A binder for this site on a CENP-V/GFA domain-containing protein from Alphaproteobacteria faces a mixed chemical surface. Aromatic and aliphatic side chains lie along the target's strands, close to loops rich in polar and charged groups. Covering the nonpolar parts also strips water from their polar neighbours, which then need new partners. Every structure and binding effect described here is a computed prediction, not a measurement.

Target sequence: MSERAEVPVYEGSCQCGAVRFTARTRLEAPFQCNCSRCRRLNAVMHSVPGDDFTLLSGGEALKIYRFNSHTIAHQFCTQCGIQPFAAGSDRAGNTVHVINVHCLDEPRYDKNAISHFNGADF

Starting binder sequence: LRRRRRRLNRLMDEMDRLMNAIERAGRMSPAQKRRAEELLVEIEAAMRELVKNGGKVDDNAPLFFPTARQVVKRYN

A model of the two together, with the target as the first chain:
Amino acid sequence: MSERAEVPVYEGSCQCGAVRFTARTRLEAPFQCNCSRCRRLNAVMHSVPGDDFTLLSGGEALKIYRFNSHTIAHQFCTQCGIQPFAAGSDRAGNTVHVINVHCLDEPRYDKNAISHFNGADF
Amino acid sequence: LRRRRRRLNRLMDEMDRLMNAIERAGRMSPAQKRRAEELLVEIEAAMRELVKNGGKVDDNAPLFFPTARQVVKRYN
Repeated sequence: MSERAEVPVYEGSCQCGAVRFTARTRLEAPFQCNCSRCRRLNAVMHSVPGDDFTLLSGGEALKIYRFNSHTIAHQFCTQCGIQPFAAGSDRAGNTVHVINVHCLDEPRYDKNAISHFNGADF
Repeated sequence: LRRRRRRLNRLMDEMDRLMNAIERAGRMSPAQKRRAEELLVEIEAAMRELVKNGGKVDDNAPLFFPTARQVVKRYN
């Protein structure tokens, strides 16, 4: 009970509001990747386990984009073009969502804590 | 390539075991913290070496680092 009260739940959306979601996270480990898509998105991202992510509305406005190995489902709003999140799997096969932190309403995180994954090398 | 991939897999398996031990205990010792930080550096280097020599990294590799850092930061 008290553990749930200590972990914030953020609401977020694409730019136009058609896609809305929640994420339970402390935003303690934000990251950026420099692969060809992530570099162009210029997004700060955060991984969220499947149980901590909920799509509230707008699934019908989402489209999935895959490239490279086709294992990451980048999901973007067809109305405004914003990618609010992506989905992939961990090594055990569990769903992991990768949220676009700046799509959250009033995200609170340490900009100096952003780690950089060199995805262009892979 | 088989030697480099086996080394990468061993490092990632060790990191998975370490993260599981930390989560089960609900805390991270100073020794576990040091080893986790070492493993993250070693794994990235091993991935880079594998790719440099014509190998492919597992498609889930871009998700591995953020997930591992979450565990380390959560229990730090």

The binder is a 76-residue miniprotein with three helices. Helix 3 makes most of the contacts, while helix 1 meets target R91 and helix 2 meets target D121 and F122. Each round applies one or more substitutions to the running best, which is initially the starting binder.

Round 1 makes N60Q in helix 3, where the asparagine rests against target S89. The predicted binding call is essentially no change. Glutamine, one methylene longer, touches target D90 instead, apparently trading one loop contact for another of similar worth. The starting binder remains the running best.

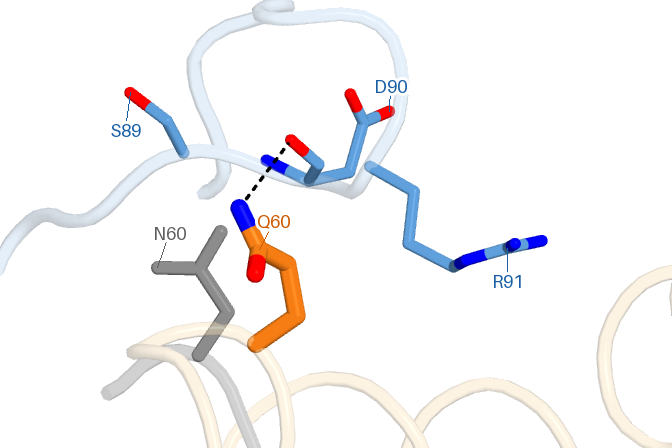
N60Q near target S89, D90 and R91, with the old side chain in gray, the new one in orange and target residues in blue. Here and below, any dashes link polar atoms that lie close in one sampled model; the discussion ignores those that don't recur across predictions.

Round 2 makes P62I in helix 3, replacing a proline that lies against target F117. Predicted affinity for the target rises sharply relative to the running best. The isoleucine reaches both target F117 and F122, so its branched hydrocarbon probably fills the space beside these rings better than the compact proline. Elsewhere, binder R48 gains contact with target F122, and binder D58 and T67 gain hydrogen bonds to target T71 and S47, respectively, although binder D16 loses its salt bridge to target R91. P62I is carried forward.

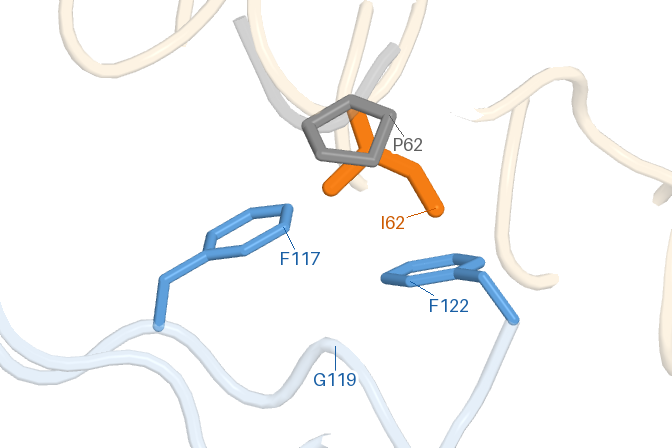
P62I with target F117, G119 and F122.

Round 3 tries N60Q on this new background, where the asparagine touches target S89 and hydrogen-bonds to its backbone. Modelled binding strength seems lower than for the running best. The glutamine bonds to the backbone of target D90 instead. Despite some new contacts elsewhere, binder D58 loses target T71 and binder L63 loses target V98, suggesting that the longer amide's effect depends on how its neighbours adjust. N60 stays.

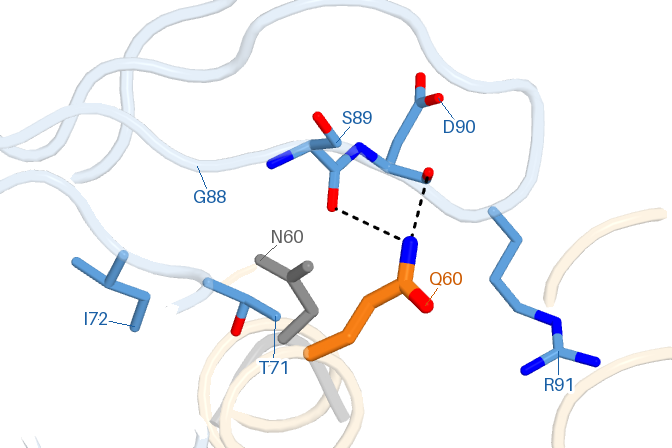
N60Q with target T71, I72 and G88 through R91.

Round 4 combines R48N in helix 2 with D59T and P66L in helix 3. Binder R48 forms a salt bridge with target D121 and leans on target F122. Binder D59 hydrogen-bonds to target N68 and S69 and touches target I72, while binder P66 meets target F31. Carrying all three, the design is predicted to be a weaker binder than the running best. The new asparagine only grazes target F122, the threonine shifts its hydrogen bonding to target T71, and the leucine still meets target F31. The lost salt bridge and loop bonds are plausible causes, but no single substitution can be blamed. None is kept.

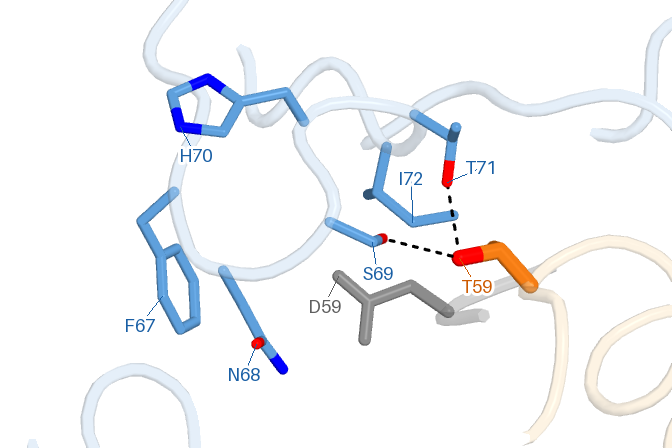
D59T with the target loop from F67 to I72.

Round 5 makes M47L in helix 2, where the methionine sits against target F122. The computed binding call is about level with the running best. Leucine keeps that contact, which suggests that either of these similarly sized nonpolar side chains can cover the ring. The running best retains M47.

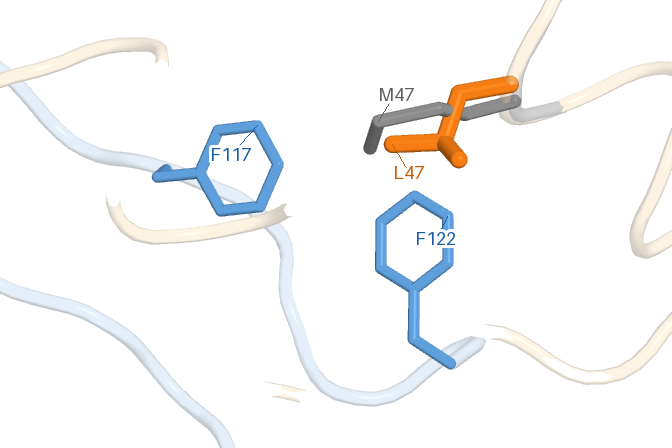
M47L with target F117 and F122.

Round 6 makes D59W, replacing the aspartate that hydrogen-bonds to target N68 and S69. For this variant, predicted affinity falls steeply relative to the running best. Tryptophan retains only the contact with target I72, and neighbouring binder D58 loses its hold on target T71. A bulky indole probably cannot reproduce the bonds that a small carboxylate makes with this polar loop. The substitution is dropped.

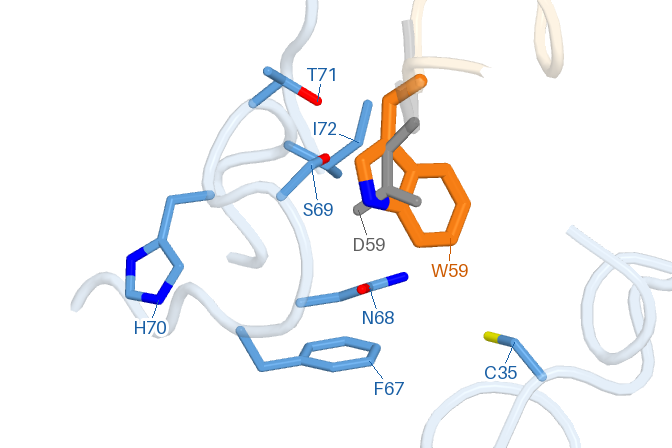
D59W with target C35 and F67 through I72.

Round 7 combines N60Q, L63F and T67Y, all in helix 3. Beforehand, binder N60 bonds to the backbone of target S89, binder L63 touches target V96 and V98, and binder T67 hydrogen-bonds to target S47. Computed binding strength seems higher than for the running best.

The phenylalanine keeps both valine contacts and adds target I72, A87 and G88. The tyrosine lies across target S47, P49 and V96. The glutamine hydrogen-bonds to target R91 and the backbone of target D90, and its own backbone bonds to target T71. Broader coverage of nonpolar surface is a likely contributor, though this round cannot divide the credit. All three substitutions are carried forward.

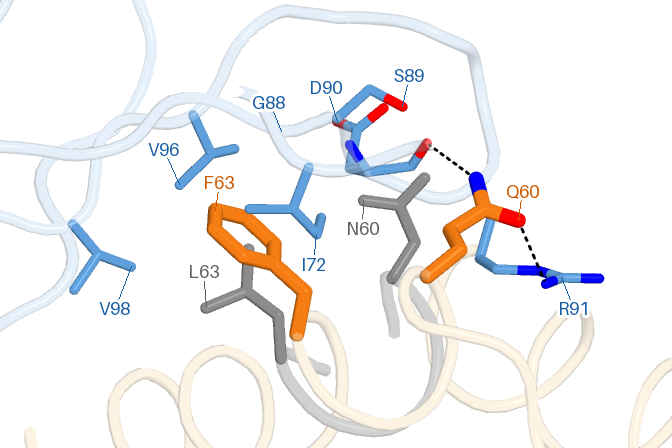
L63F and N60Q with target I72, G88 through R91, V96 and V98.

Round 8 makes D59F. The aspartate now hydrogen-bonds to target N68 and S69 and to the backbone of target S69 and H70. With phenylalanine there, the design is expected to be a far weaker binder than the running best. No reliable bound arrangement emerges, so new contacts cannot be assigned. As with tryptophan, a large ring probably leaves the loop's polar groups without a suitable partner. D59 stays.

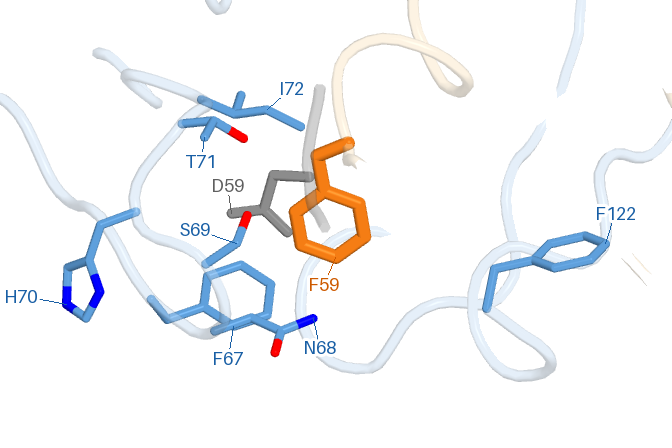
D59F with target F67 through I72 and F122.

Round 9 makes F63I, replacing the ring that spans target I72, A87, G88, V96 and V98. The predicted binding call is a large loss. Isoleucine reaches only target I72. Farther away, binder R48 loses its salt bridge, binder I62 loses target F122, and binder N9 loses a hydrogen bond to target R91. The shorter, beta-branched side chain seems unable to cover this broad patch, which may unsettle the rest of the interface. F63 stays.

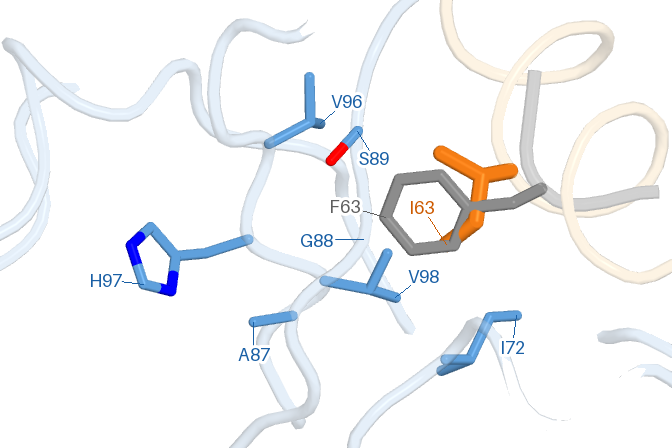
F63I with target I72, A87 through S89 and V96 through V98.

Round 10 makes R48E, reversing the charge of the side chain that pairs with target D121 and rests on target F122. Modelled affinity for the target falls relative to the running best. Glutamate keeps the ring contact but cannot form the salt bridge, so pairing with the target's aspartate probably accounts for part of the arginine's value. R48 is retained.

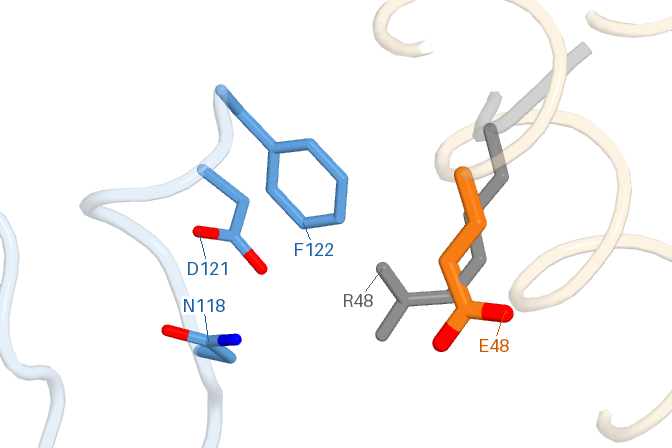
R48E with target N118, D121 and F122.

Round 11 combines M47V and R48K in helix 2 with F64A in helix 3. The methionine now touches target F117 and F122, the arginine engages target D121 and F122, and the phenylalanine lies against target R91. Predicted binding strength seems far lower than for the running best. The binder cannot be placed on the target with confidence. Lysine preserves the positive charge while valine and alanine remove bulk, so lost packing is one possible cause, but the individual effects are unresolved. All three are discarded.

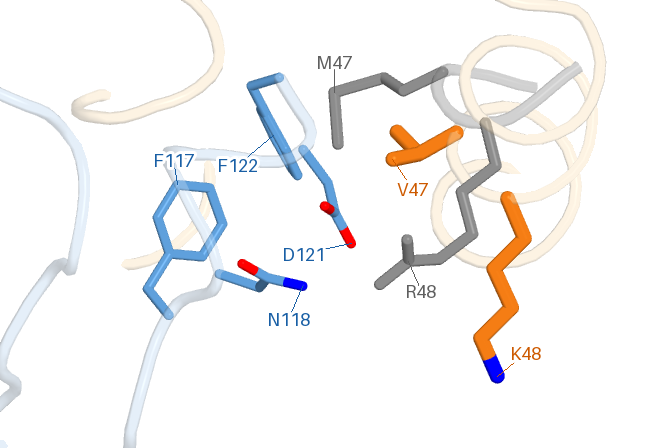
R48K and M47V with target F117, N118, D121 and F122.

Round 12 makes F65W in helix 3, where the phenylalanine meets target F117. Carrying F65W, the design is predicted to bind far more weakly than the running best. The tryptophan finds no consistent contact with the target. Binder N9 and Q60 also lose their hydrogen bonds to target R91, and binder F63 loses target A87. The indole may be too large for the space that the phenyl ring occupies. F65 stays.

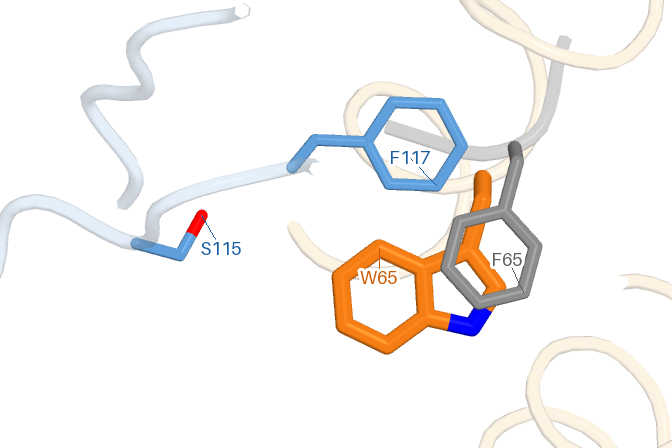
F65W with target S115 and F117.

Round 13 makes D59N, putting an amide in place of the carboxylate that bonds to target N68, S69 and H70. The computed binding call is a large loss. Asparagine hydrogen-bonds to target S69 and T71 and touches target I72, but gives up target N68 and H70. Because the two side chains are almost the same size, the loop appears to favor aspartate's charge or its paired acceptor oxygens. That reading also fits the threonine and aromatic variants. D59 is retained.

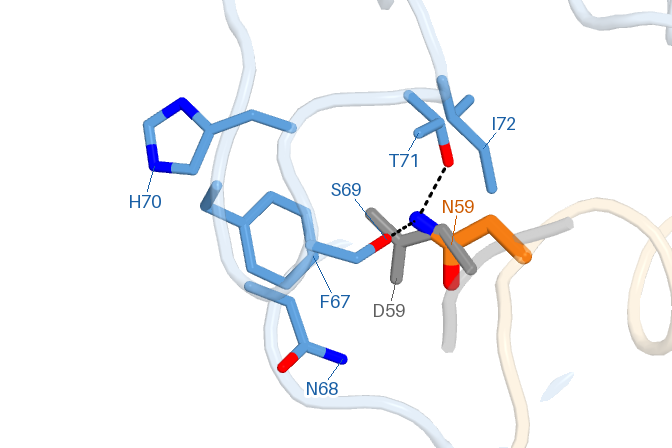
D59N with the target loop from F67 to I72.

Round 14 makes P66N in helix 3, where the proline now touches target F31 and F117. Predicted affinity for the target rises relative to the running best. Asparagine touches the same rings, so its own contacts do not explain the gain. One turn along, binder Q70 gains contact with target F31 and exchanges a hydrogen bond to target H46 for one to target S47. Replacing proline restores a backbone NH, which may let the helix settle more favorably; the earlier P66L came with other substitutions and cannot test this idea. P66N is carried forward.

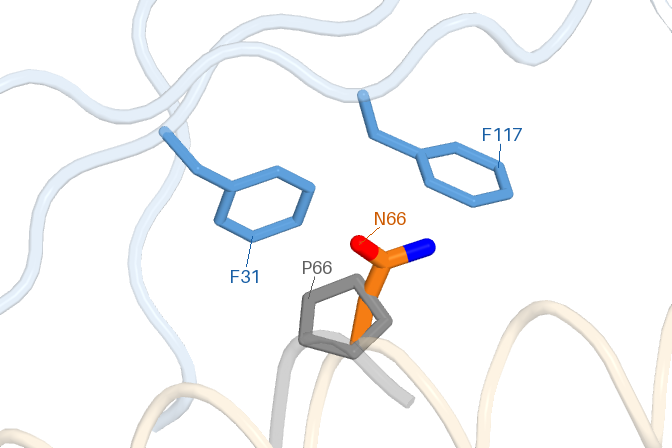
P66N with target F31 and F117.

Round 15 makes M12H in helix 1, where the methionine lies alongside target R91. Modelled binding strength seems much lower than for the running best. Histidine still touches that arginine, but binder N9 loses its hydrogen bond to it. A flexible nonpolar chain may fit there better than a rigid polar ring, although these modest contact changes do not account for so large a drop. M12 stays.

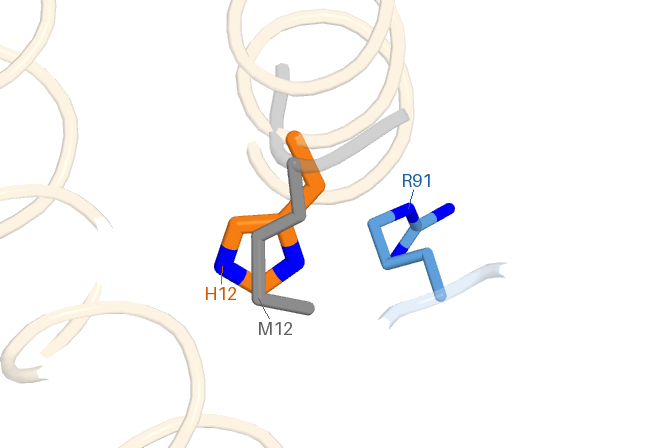
M12H with target R91.

Round 16 makes Q70K in helix 3. The glutamine touches target A29 and F31 and hydrogen-bonds to both the side chain and backbone of target S47. With lysine, the design is expected to be a far weaker binder than the running best. Its position on the target is too uncertain to give new contacts. An amide can both donate and accept hydrogen bonds, whereas lysine's charged tip only donates, which probably suits this spot poorly. Q70 is retained.

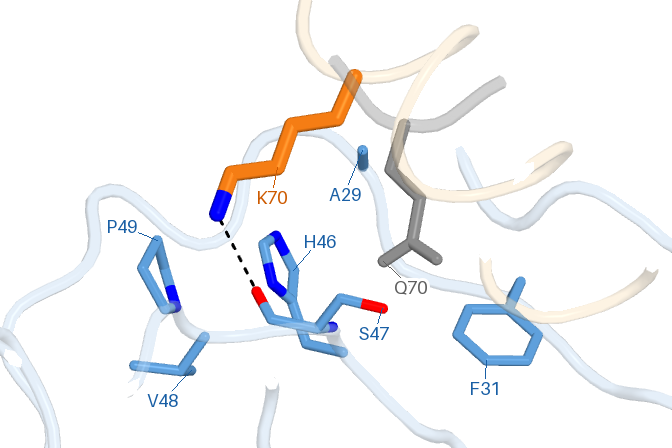
Q70K with target A29, F31 and H46 through P49.

Round 17 combines K56Y, in the loop before helix 3, with D59F and F64Y. The lysine hydrogen-bonds to target N68, the aspartate now bonds to target S69 and T71, and the phenylalanine rests on target R91. The predicted binding call is a large loss. No dependable model of the complex results. D59F had a similar effect alone on an earlier background and may be sufficient here, so little can be inferred about either tyrosine. None of the three is kept.

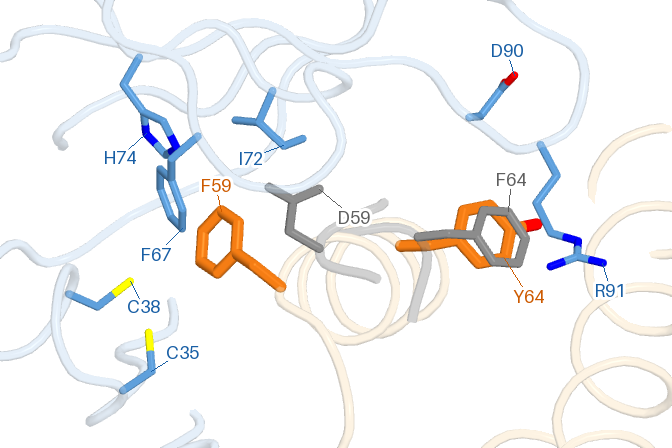
D59F and F64Y with target residues including F67, I72, D90 and R91.

The overall best is the round 14 design, which carries N60Q, P62I, L63F, P66N and T67Y. It is predicted to bind far better than the starting binder, and its interface is modelled with confidence.

Final binder sequence: LRRRRRRLNRLMDEMDRLMNAIERAGRMSPAQKRRAEELLVEIEAAMRELVKNGGKVDDQAIFFFNYARQVVKRYN

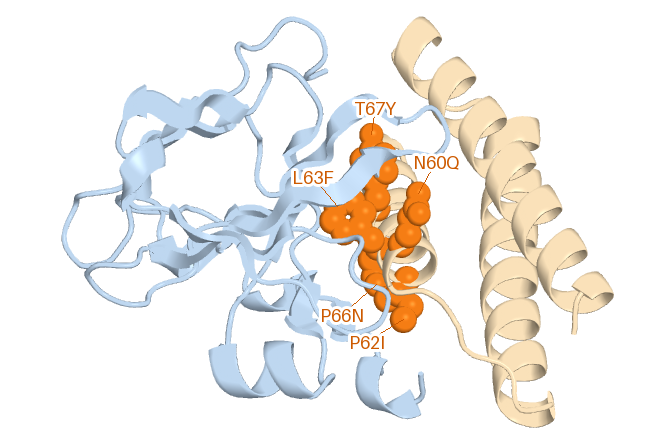
The whole final complex, with the target in pale blue, the binder in pale orange and side chains that differ from the start as orange spheres.

Against this target, the predictions favor a helix 3 with closely fitted nonpolar side chains. Binder I62 spans target F117 and F122, binder F63 covers the patch formed by target I72, A87, G88, V96 and V98, and binder F65 meets target F117. Asparagine is preferred over proline at binder position 66. Binder Y67 and Q60 belong to the best design, but they enter together with F63 and neither shows a benefit alone.

The favored polar partners are binder D59 for the target's N68 to I72 loop, binder Q70 for target S47, and binder R48 for target D121. Beside target R91, methionine is preferred over histidine at binder position 12, while binder position 47 accepts methionine or leucine against target F122.

The predictions argue against replacing binder D59, even with asparagine, and against proline at binder position 62, glutamate at 48 or lysine at 70. They also disfavor isoleucine at binder position 63 and tryptophan at 65, where the size and shape of a phenyl ring appear to fit the target better.